Scientist: The target is a DUF971 domain-containing protein from a Chloroflexota bacterium.

Target sequence: MMQITWEGGHVSSYRGEQLRWACPCAECRGEAGAPGRLSRVRNLPDEELRIQDVTLVGQYALQIRFDSGHATGLYSFSYLRSLDRADRPG

Starting nanobody, numbered sequentially: QVQLVESGGGLAQAGGSLRLSCAASGRTSSGGVSAWFRQPPGKEREFVAAGFLAVGVTYYADSVKGRFTISRDNAKNTVYLQMNSLKPEDTAVYYCAADYDSTNIRLYNYAYWGQGTQVTVSS

Predicted complex (target, then binder):
Amino acid sequence: MMQITWEGGHVSSYRGEQLRWACPCAECRGEAGAPGRLSRVRNLPDEELRIQDVTLVGQYALQIRFDSGHATGLYSFSYLRSLDRADRPG
Amino acid sequence: QVQLVESGGGLAQAGGSLRLSCAASGRTSSGGVSAWFRQPPGKEREFVAAGFLAVGVTYYADSVKGRFTISRDNAKNTVYLQMNSLKPEDTAVYYCAADYDSTNIRLYNYAYWGQGTQVTVSS
Repeated sequence: MMQITWEGGHVSSYRGEQLRWACPCAECRGEAGAPGRLSRVRNLPDEELRIQDVTLVGQYALQIRFDSGHATGLYSFSYLRSLDRADRPG
Repeated sequence: QVQLVESGGGLAQAGGSLRLSCAASGRTSSGGVSAWFRQPPGKEREFVAAGFLAVGVTYYADSVKGRFTISRDNAKNTVYLQMNSLKPEDTAVYYCAADYDSTNIRLYNYAYWGQGTQVTVSS
């Protein structure tokens, strides 16, 4: 489980499956005129959902590697904040 | 270079709490990665928690999520592990680790390690 503490003290929590399904990379989300890989599947194996490591990129984003080797998503802090507001788990 | 010293270990009851401290001395920085690992009796050392604490990003093993919190007191150059809702399975030697030049939270190997502090949780 990954957490971010924002200015003001609010804490967001992110599960591996949430981050995997929200991966912002072109392969997962698709590009203009082509649907992404994740729009064509309903389930992913556990190794695609389990975080292997997290890398801080440019101090403004996180690169997240999953046990499957998928690591092409670059999650900006603004994007991660928007996920918390739109899909806040209980 | 850098020396890490854990303290705060001891005996706790199941359901109880402990706070571990990791005091750093030598040439440290506010950046990089701080982490906690543990070695249960007869088992290999395993990842517990880590963070890019200067930017408020933390990551927890599934076995401790929701119960443990890693944090830092910048004024004291000390990293903490707050352990709540302790279980007998949390019994282990706990190690703090750090890598002040890293931008990667790893589930293994860090540049600096403490000597460990024993935590024992009885039922």

Colleague: The structures and binding outcomes are all predictions, with no measurements behind them.

Scientist: The first trial puts arginine in place of Asn104, in the binder's CDR3. What happens?

Colleague: Asn104 hydrogen bonds to target Thr55 and the backbone of target Val54. Predicted affinity is about the same with arginine, so the starting design remains the parent, the best so far on which each trial builds. Arginine gives up those bonds but lies against target Asp53 and forms a salt bridge with it, apparently an even trade.

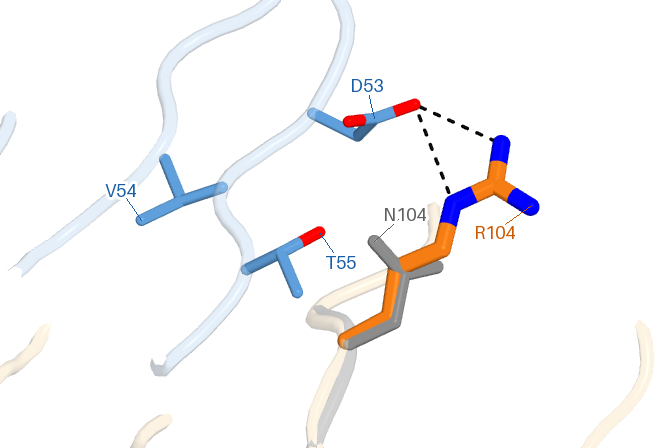
Arginine (orange) in place of binder Asn104 (gray), with target Asp53, Val54 and Thr55 in blue. Throughout, dashed lines are the polar contacts of just the one model drawn; the description keeps to bonds found in a majority of the models.

Scientist: And phenylalanine in place of Asn104?

Colleague: The same bonds to target Val54 and Thr55 are at stake. This variant ranks far lower and is dropped. It has no reliably modelled complex, but a rigid ring without hydrogen bonding groups may suit this polar spot poorly.

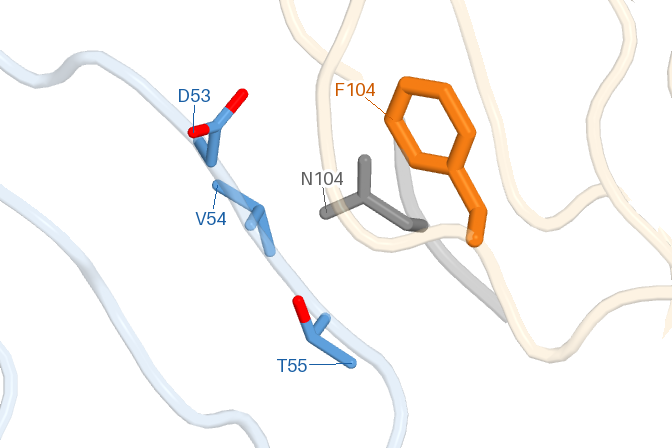
Phenylalanine in place of binder Asn104, with target Asp53, Val54 and Thr55.

Scientist: What about glutamate in place of Gly56 together with arginine in place of Tyr59, both in CDR2?

Colleague: Gly56 pairs its backbone with that of target Thr5, while Tyr59 rests on target Met1, Met2 and Ile51. The variant scores level with the parent, which stays. Glutamate keeps the pairing and leans on Thr5. Arginine leaves the methionines but still touches Ile51, and it hydrogen bonds to the target backbone at Ile51 and Gln52. New polar contacts may offset lost packing, though the two mutations can't be judged separately.

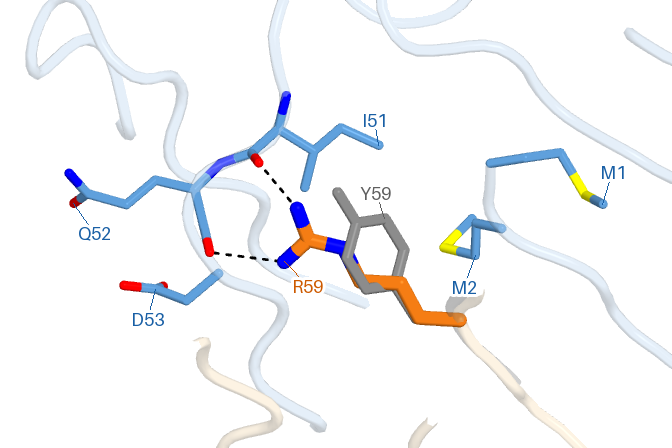
Arginine in place of binder Tyr59, with target Met1, Met2, Ile51 and Gln52.

Scientist: How does glycine in place of Ala54 fare?

Colleague: This CDR2 alanine has no lasting contact with the target. The mutation is predicted to boost binding, and it becomes part of the parent. Glycine makes no steady contact either, but the side chain of binder Thr103 gains a hydrogen bond to the backbone of target Leu56. Extra backbone freedom might let the loops settle differently, though the contacts don't establish that.

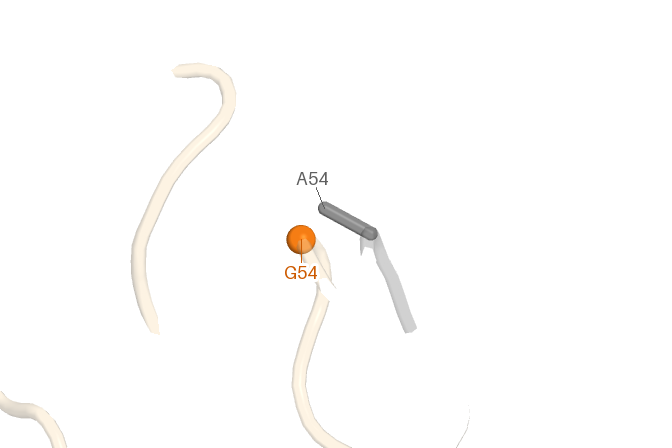
Glycine in place of binder Ala54, with no target residue near enough to draw.

Scientist: What does isoleucine in place of the neighbouring Val55 do?

Colleague: Val55 sits against target Leu56. Isoleucine scores below the parent, so valine stays. The Leu56 contact survives, but binder Val57 loses touch with target Leu62, and binder Thr103 loses its new bond. The extra carbon may nudge the loops out of position.

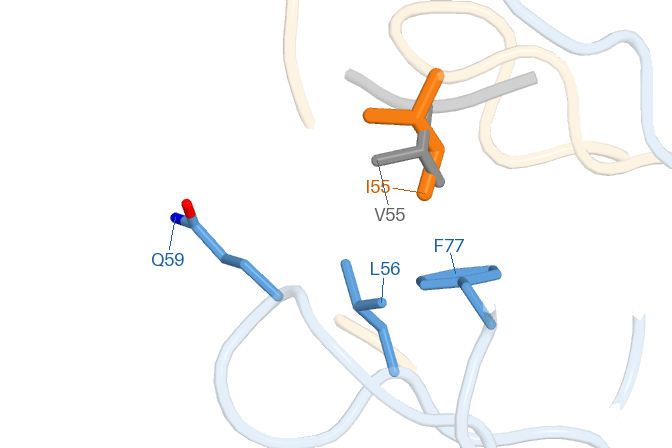
Isoleucine in place of binder Val55, with target Leu56, Gln59 and Phe77.

Scientist: Suppose CDR3 has lysine in place of Thr103.

Colleague: Thr103 holds the backbone of target Leu56 through both its own backbone and its hydroxyl. Lysine is expected to hurt and isn't kept. Only the backbone pairing remains, and the long, charged side chain seems to offer nothing in exchange for threonine's close fit.

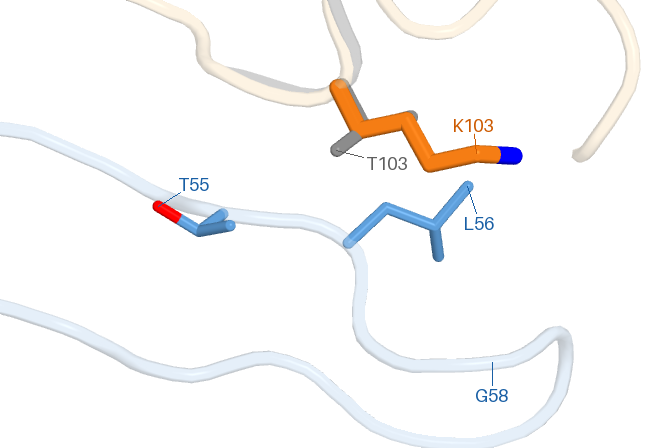
Lysine in place of binder Thr103, with target Thr55, Leu56 and Gly58.

Scientist: What comes of leucine in place of Val57, in CDR2, plus serine in place of Leu107, in CDR3?

Colleague: Val57 nestles among target Met2, Ile4, Leu62 and Phe77, whereas Leu107 only grazes target Gln52. Predicted affinity is far lower, and neither mutation is retained. Leu57 misses Phe77, and binder Phe52 comes away from target Val54 and Thr55, although CDR3 gains contacts with target Asp53 and Val54. Leucine may be the wrong shape for this hydrophobic patch, but serine could share the blame.

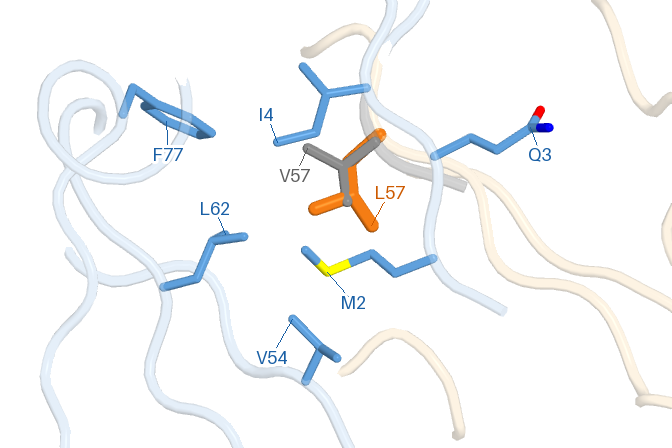
Leucine in place of binder Val57, with target Met2, Ile4, Leu62 and Phe77.

Scientist: And glutamine in place of Arg106?

Colleague: That CDR3 arginine just brushes target Gln52 and Asp53. The variant ranks lower, leaving the parent unchanged. Glutamine finds no stable contact, and binder Thr103 loses its side-chain bond. A positive charge near Asp53 may be useful even without a persistent salt bridge.

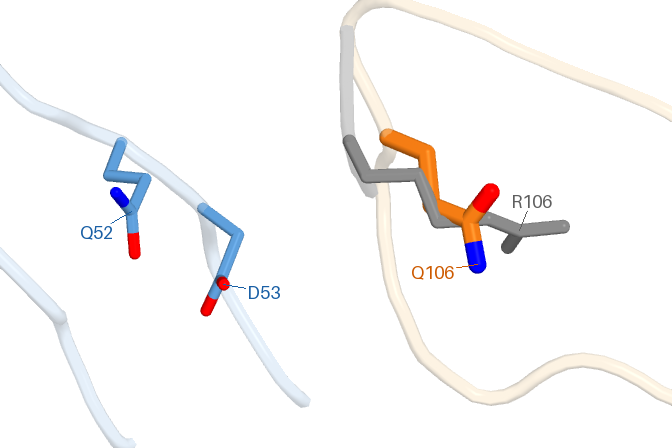
Glutamine in place of binder Arg106, with target Gln52 and Asp53.

Scientist: How does the binder do with histidine in place of Tyr59 and valine in place of Asn104?

Colleague: In this parent, Tyr59 covers target Met1, Met2 and Ile51, and Asn104 hydrogen bonds to target Asp53, Thr55 and the Val54 backbone. Together the mutations are predicted to diminish binding, so both are set aside. Histidine bonds to the Met1 backbone and still touches Met1 and Ile51, but loses Met2. Valine meets Asp53 and Thr55 without hydrogen bonding. Either the smaller ring or the missing polar group could be responsible.

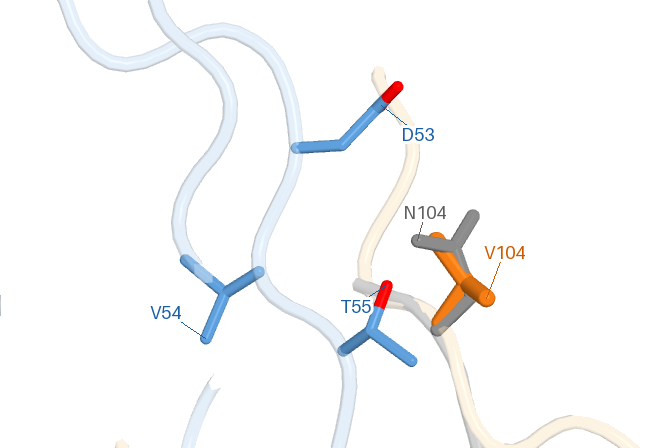
Valine in place of binder Asn104, with target Asp53, Val54 and Thr55.

Scientist: At the same positions, what about tryptophan in place of Tyr59 and tyrosine in place of Asn104?

Colleague: Again the old residues supply packing around target Met2 and hydrogen bonds around target Thr55. This pair scores far below the parent and is discarded. No trustworthy binding arrangement emerges, so there are no new contacts to interpret. Both side chains grow, which makes crowding a plausible cause.

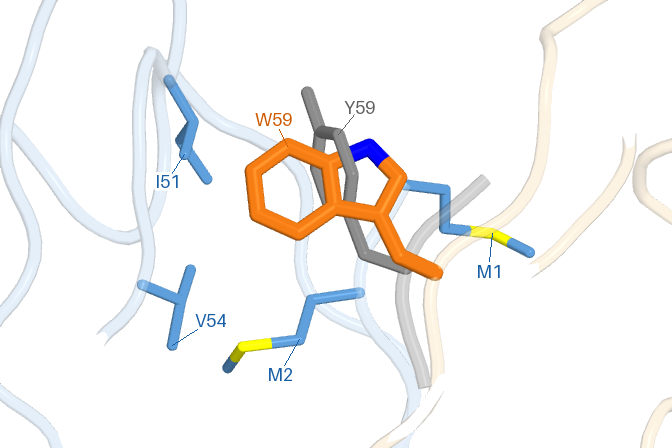
Tryptophan in place of binder Tyr59, with target Met1, Met2, Ile51 and Val54.

Scientist: What happens with phenylalanine in place of Leu107?

Colleague: The binder's leucine hardly reaches target Gln52. With phenylalanine, predicted affinity is higher, and this variant becomes the parent. The ring rests against Gln52, probably because its broad, flat face can cover a side chain that leucine only skims.

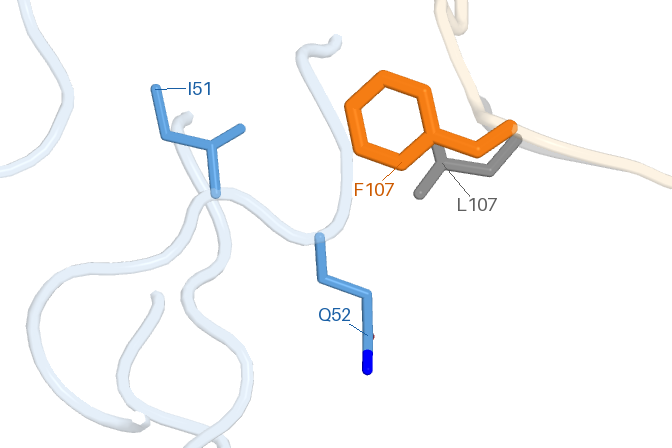
Phenylalanine in place of binder Leu107, with target Ile51 and Gln52.

Scientist: Take arginine in place of Tyr59 again, now with glutamate in place of Ile105 in CDR3.

Colleague: Tyr59 lies on target Met1, Met2 and Ile51, and Ile105 pairs backbone to backbone with target Val54. The combination is expected to hurt badly and isn't carried forward. Its placement on the target is too uncertain to read. Since Arg59 is tolerated in an earlier pair, suspicion falls on glutamate, whose charge may be unwelcome near target Asp53 and Val54, but this trial doesn't isolate it.

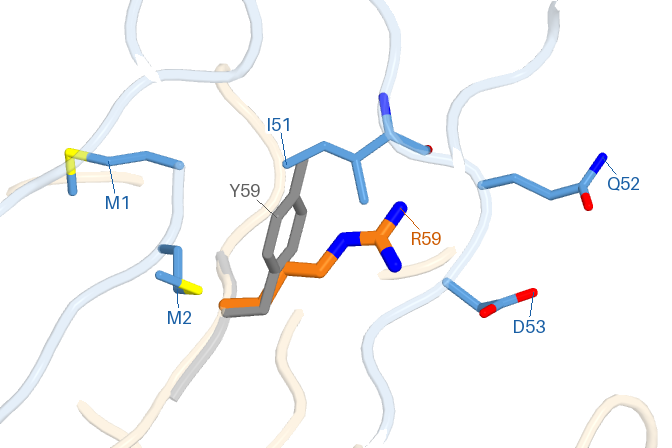
Arginine in place of binder Tyr59, laid onto the parent's pose, with target Met1, Met2, Ile51 and Gln52.

Scientist: What about leucine in place of Phe52, in CDR2, with threonine in place of Asn104?

Colleague: Phe52 lies across target Val54, Thr55 and Leu56. Asn104 touches target Asp53 and hydrogen bonds to it and to Thr55. The variant ranks higher, so both mutations enter the parent. Leucine makes only glancing contact with Val54 and Leu56, while threonine keeps the Asp53 packing and the Thr55 bond. Threonine's preference for an extended backbone may suit pairing with this target strand. Still, the contacts don't explain the gain, and neither mutation can take sole credit.

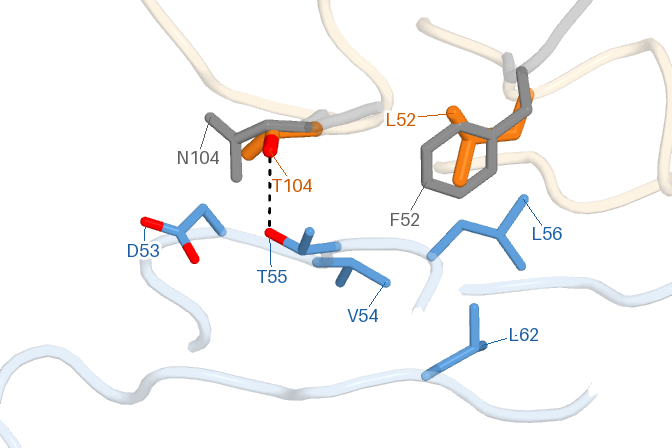
Leucine in place of binder Phe52 and threonine in place of binder Asn104, with target Asp53, Val54, Thr55 and Leu56.

Scientist: How does the binder fare with asparagine in place of Tyr59 and tryptophan in place of Phe107?

Colleague: Tyr59 still covers target Met1, Met2 and Ile51, and Phe107 rests on target Gln52. Predicted affinity is much lower, so the parent stands. Both new side chains only skim those partners. Asparagine is probably too small for its patch, and tryptophan may fit awkwardly, though their shares of the loss are unknown.

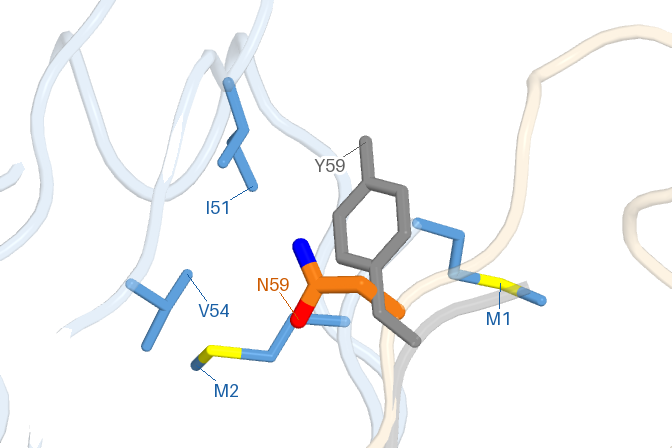
Asparagine in place of binder Tyr59, with target Met1, Met2, Ile51 and Val54.

Scientist: And tryptophan in place of Tyr59 on its own?

Colleague: That changes only the ring lying on the target's methionines and Ile51. It ranks far lower, and tyrosine stays. Tryptophan keeps those contacts and even adds target Val54, so lost contacts can't account for the result. The larger ring might fit only with strain, or tyrosine's hydroxyl might matter.

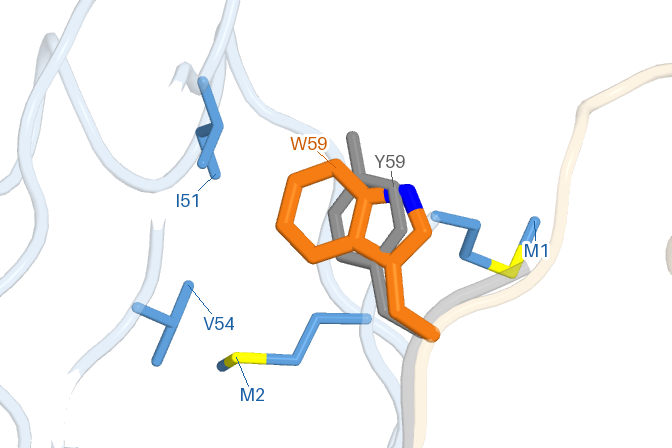
Tryptophan in place of binder Tyr59, beside target Met1, Met2, Ile51 and Val54.

Scientist: What does asparagine in place of Thr103 do?

Colleague: The binder's threonine bonds to the backbone of target Leu56 through its backbone and side chain. Predicted binding is essentially unchanged, so the parent keeps threonine. Asparagine preserves the backbone pairing and swaps the side-chain bond for packing against Leu56. That bond therefore seems replaceable when a compact residue offers another contact.

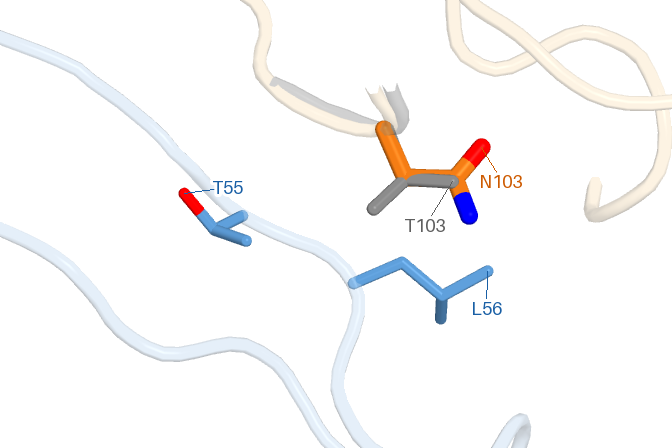
Asparagine in place of binder Thr103, with target Thr55 and Leu56.

Scientist: What about tryptophan in place of Val57?

Colleague: Here the binder's valine tucks against target Met2, Leu62 and Phe77. Tryptophan is predicted to diminish binding sharply and is rejected. The prediction settles on no dependable complex. Most likely, a hollow that suits valine can't take so large a ring.

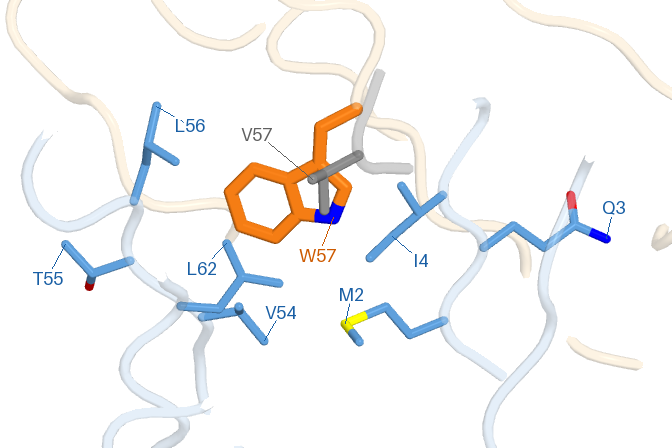
Tryptophan in place of binder Val57, with target Met2, Ile4, Val54, Leu56 and Leu62.

Scientist: Which design comes out best overall?

Colleague: The one with leucine in place of Phe52, glycine in place of Ala54, threonine in place of Asn104 and phenylalanine in place of Leu107. It ranks far higher than the start, and its interface is predicted with confidence.

Final sequence: QVQLVESGGGLAQAGGSLRLSCAASGRTSSGGVSAWFRQPPGKEREFVAAGLLGVGVTYYADSVKGRFTISRDNAKNTVYLQMNSLKPEDTAVYYCAADYDSTTIRFYNYAYWGQGTQVTVSS

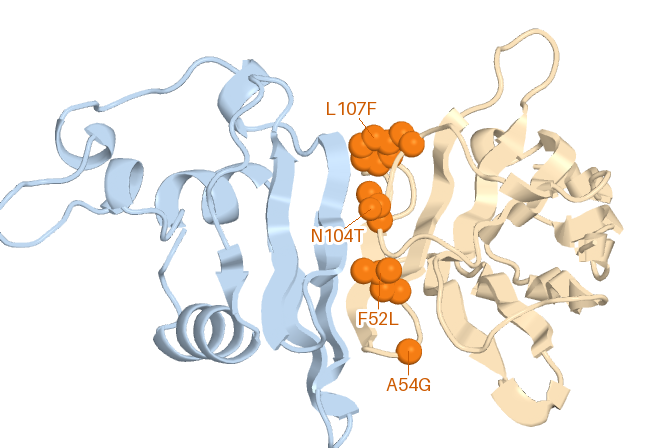
The whole final complex, with the target pale blue, the binder pale orange and the side chains that differ from the start as orange spheres.

Scientist: So what does this target want from a binder?

Colleague: The predictions favor backbone pairing along two target strands. Binder Gly56, Thr58 and framework Tyr60 pair with target Thr5, Gln3 and Met1, while binder Thr103 and Ile105 pair with target Leu56 and Val54.

Around that pairing, they favor closely sized side chains. In CDR2, that means valine at 55 against target Leu56, valine at 57 among target Met2, Leu62 and Phe77, and tyrosine at 59 over target Met1, Met2 and Ile51, with a flexible glycine at 54. In CDR3, they favor compact polar residues at 103 and 104, arginine at 106 near target Asp53, and phenylalanine at 107 against target Gln52. Arginine is also tolerated at 104, and threonine's advantage there is seen only alongside binder Leu52.

They argue against enlarging binder Val55 or Val57, and against tryptophan at 59, lysine at 103 or an aromatic ring at 104. Smaller residues at 59 and glutamate at 105 look risky too, though that evidence comes only from paired mutations.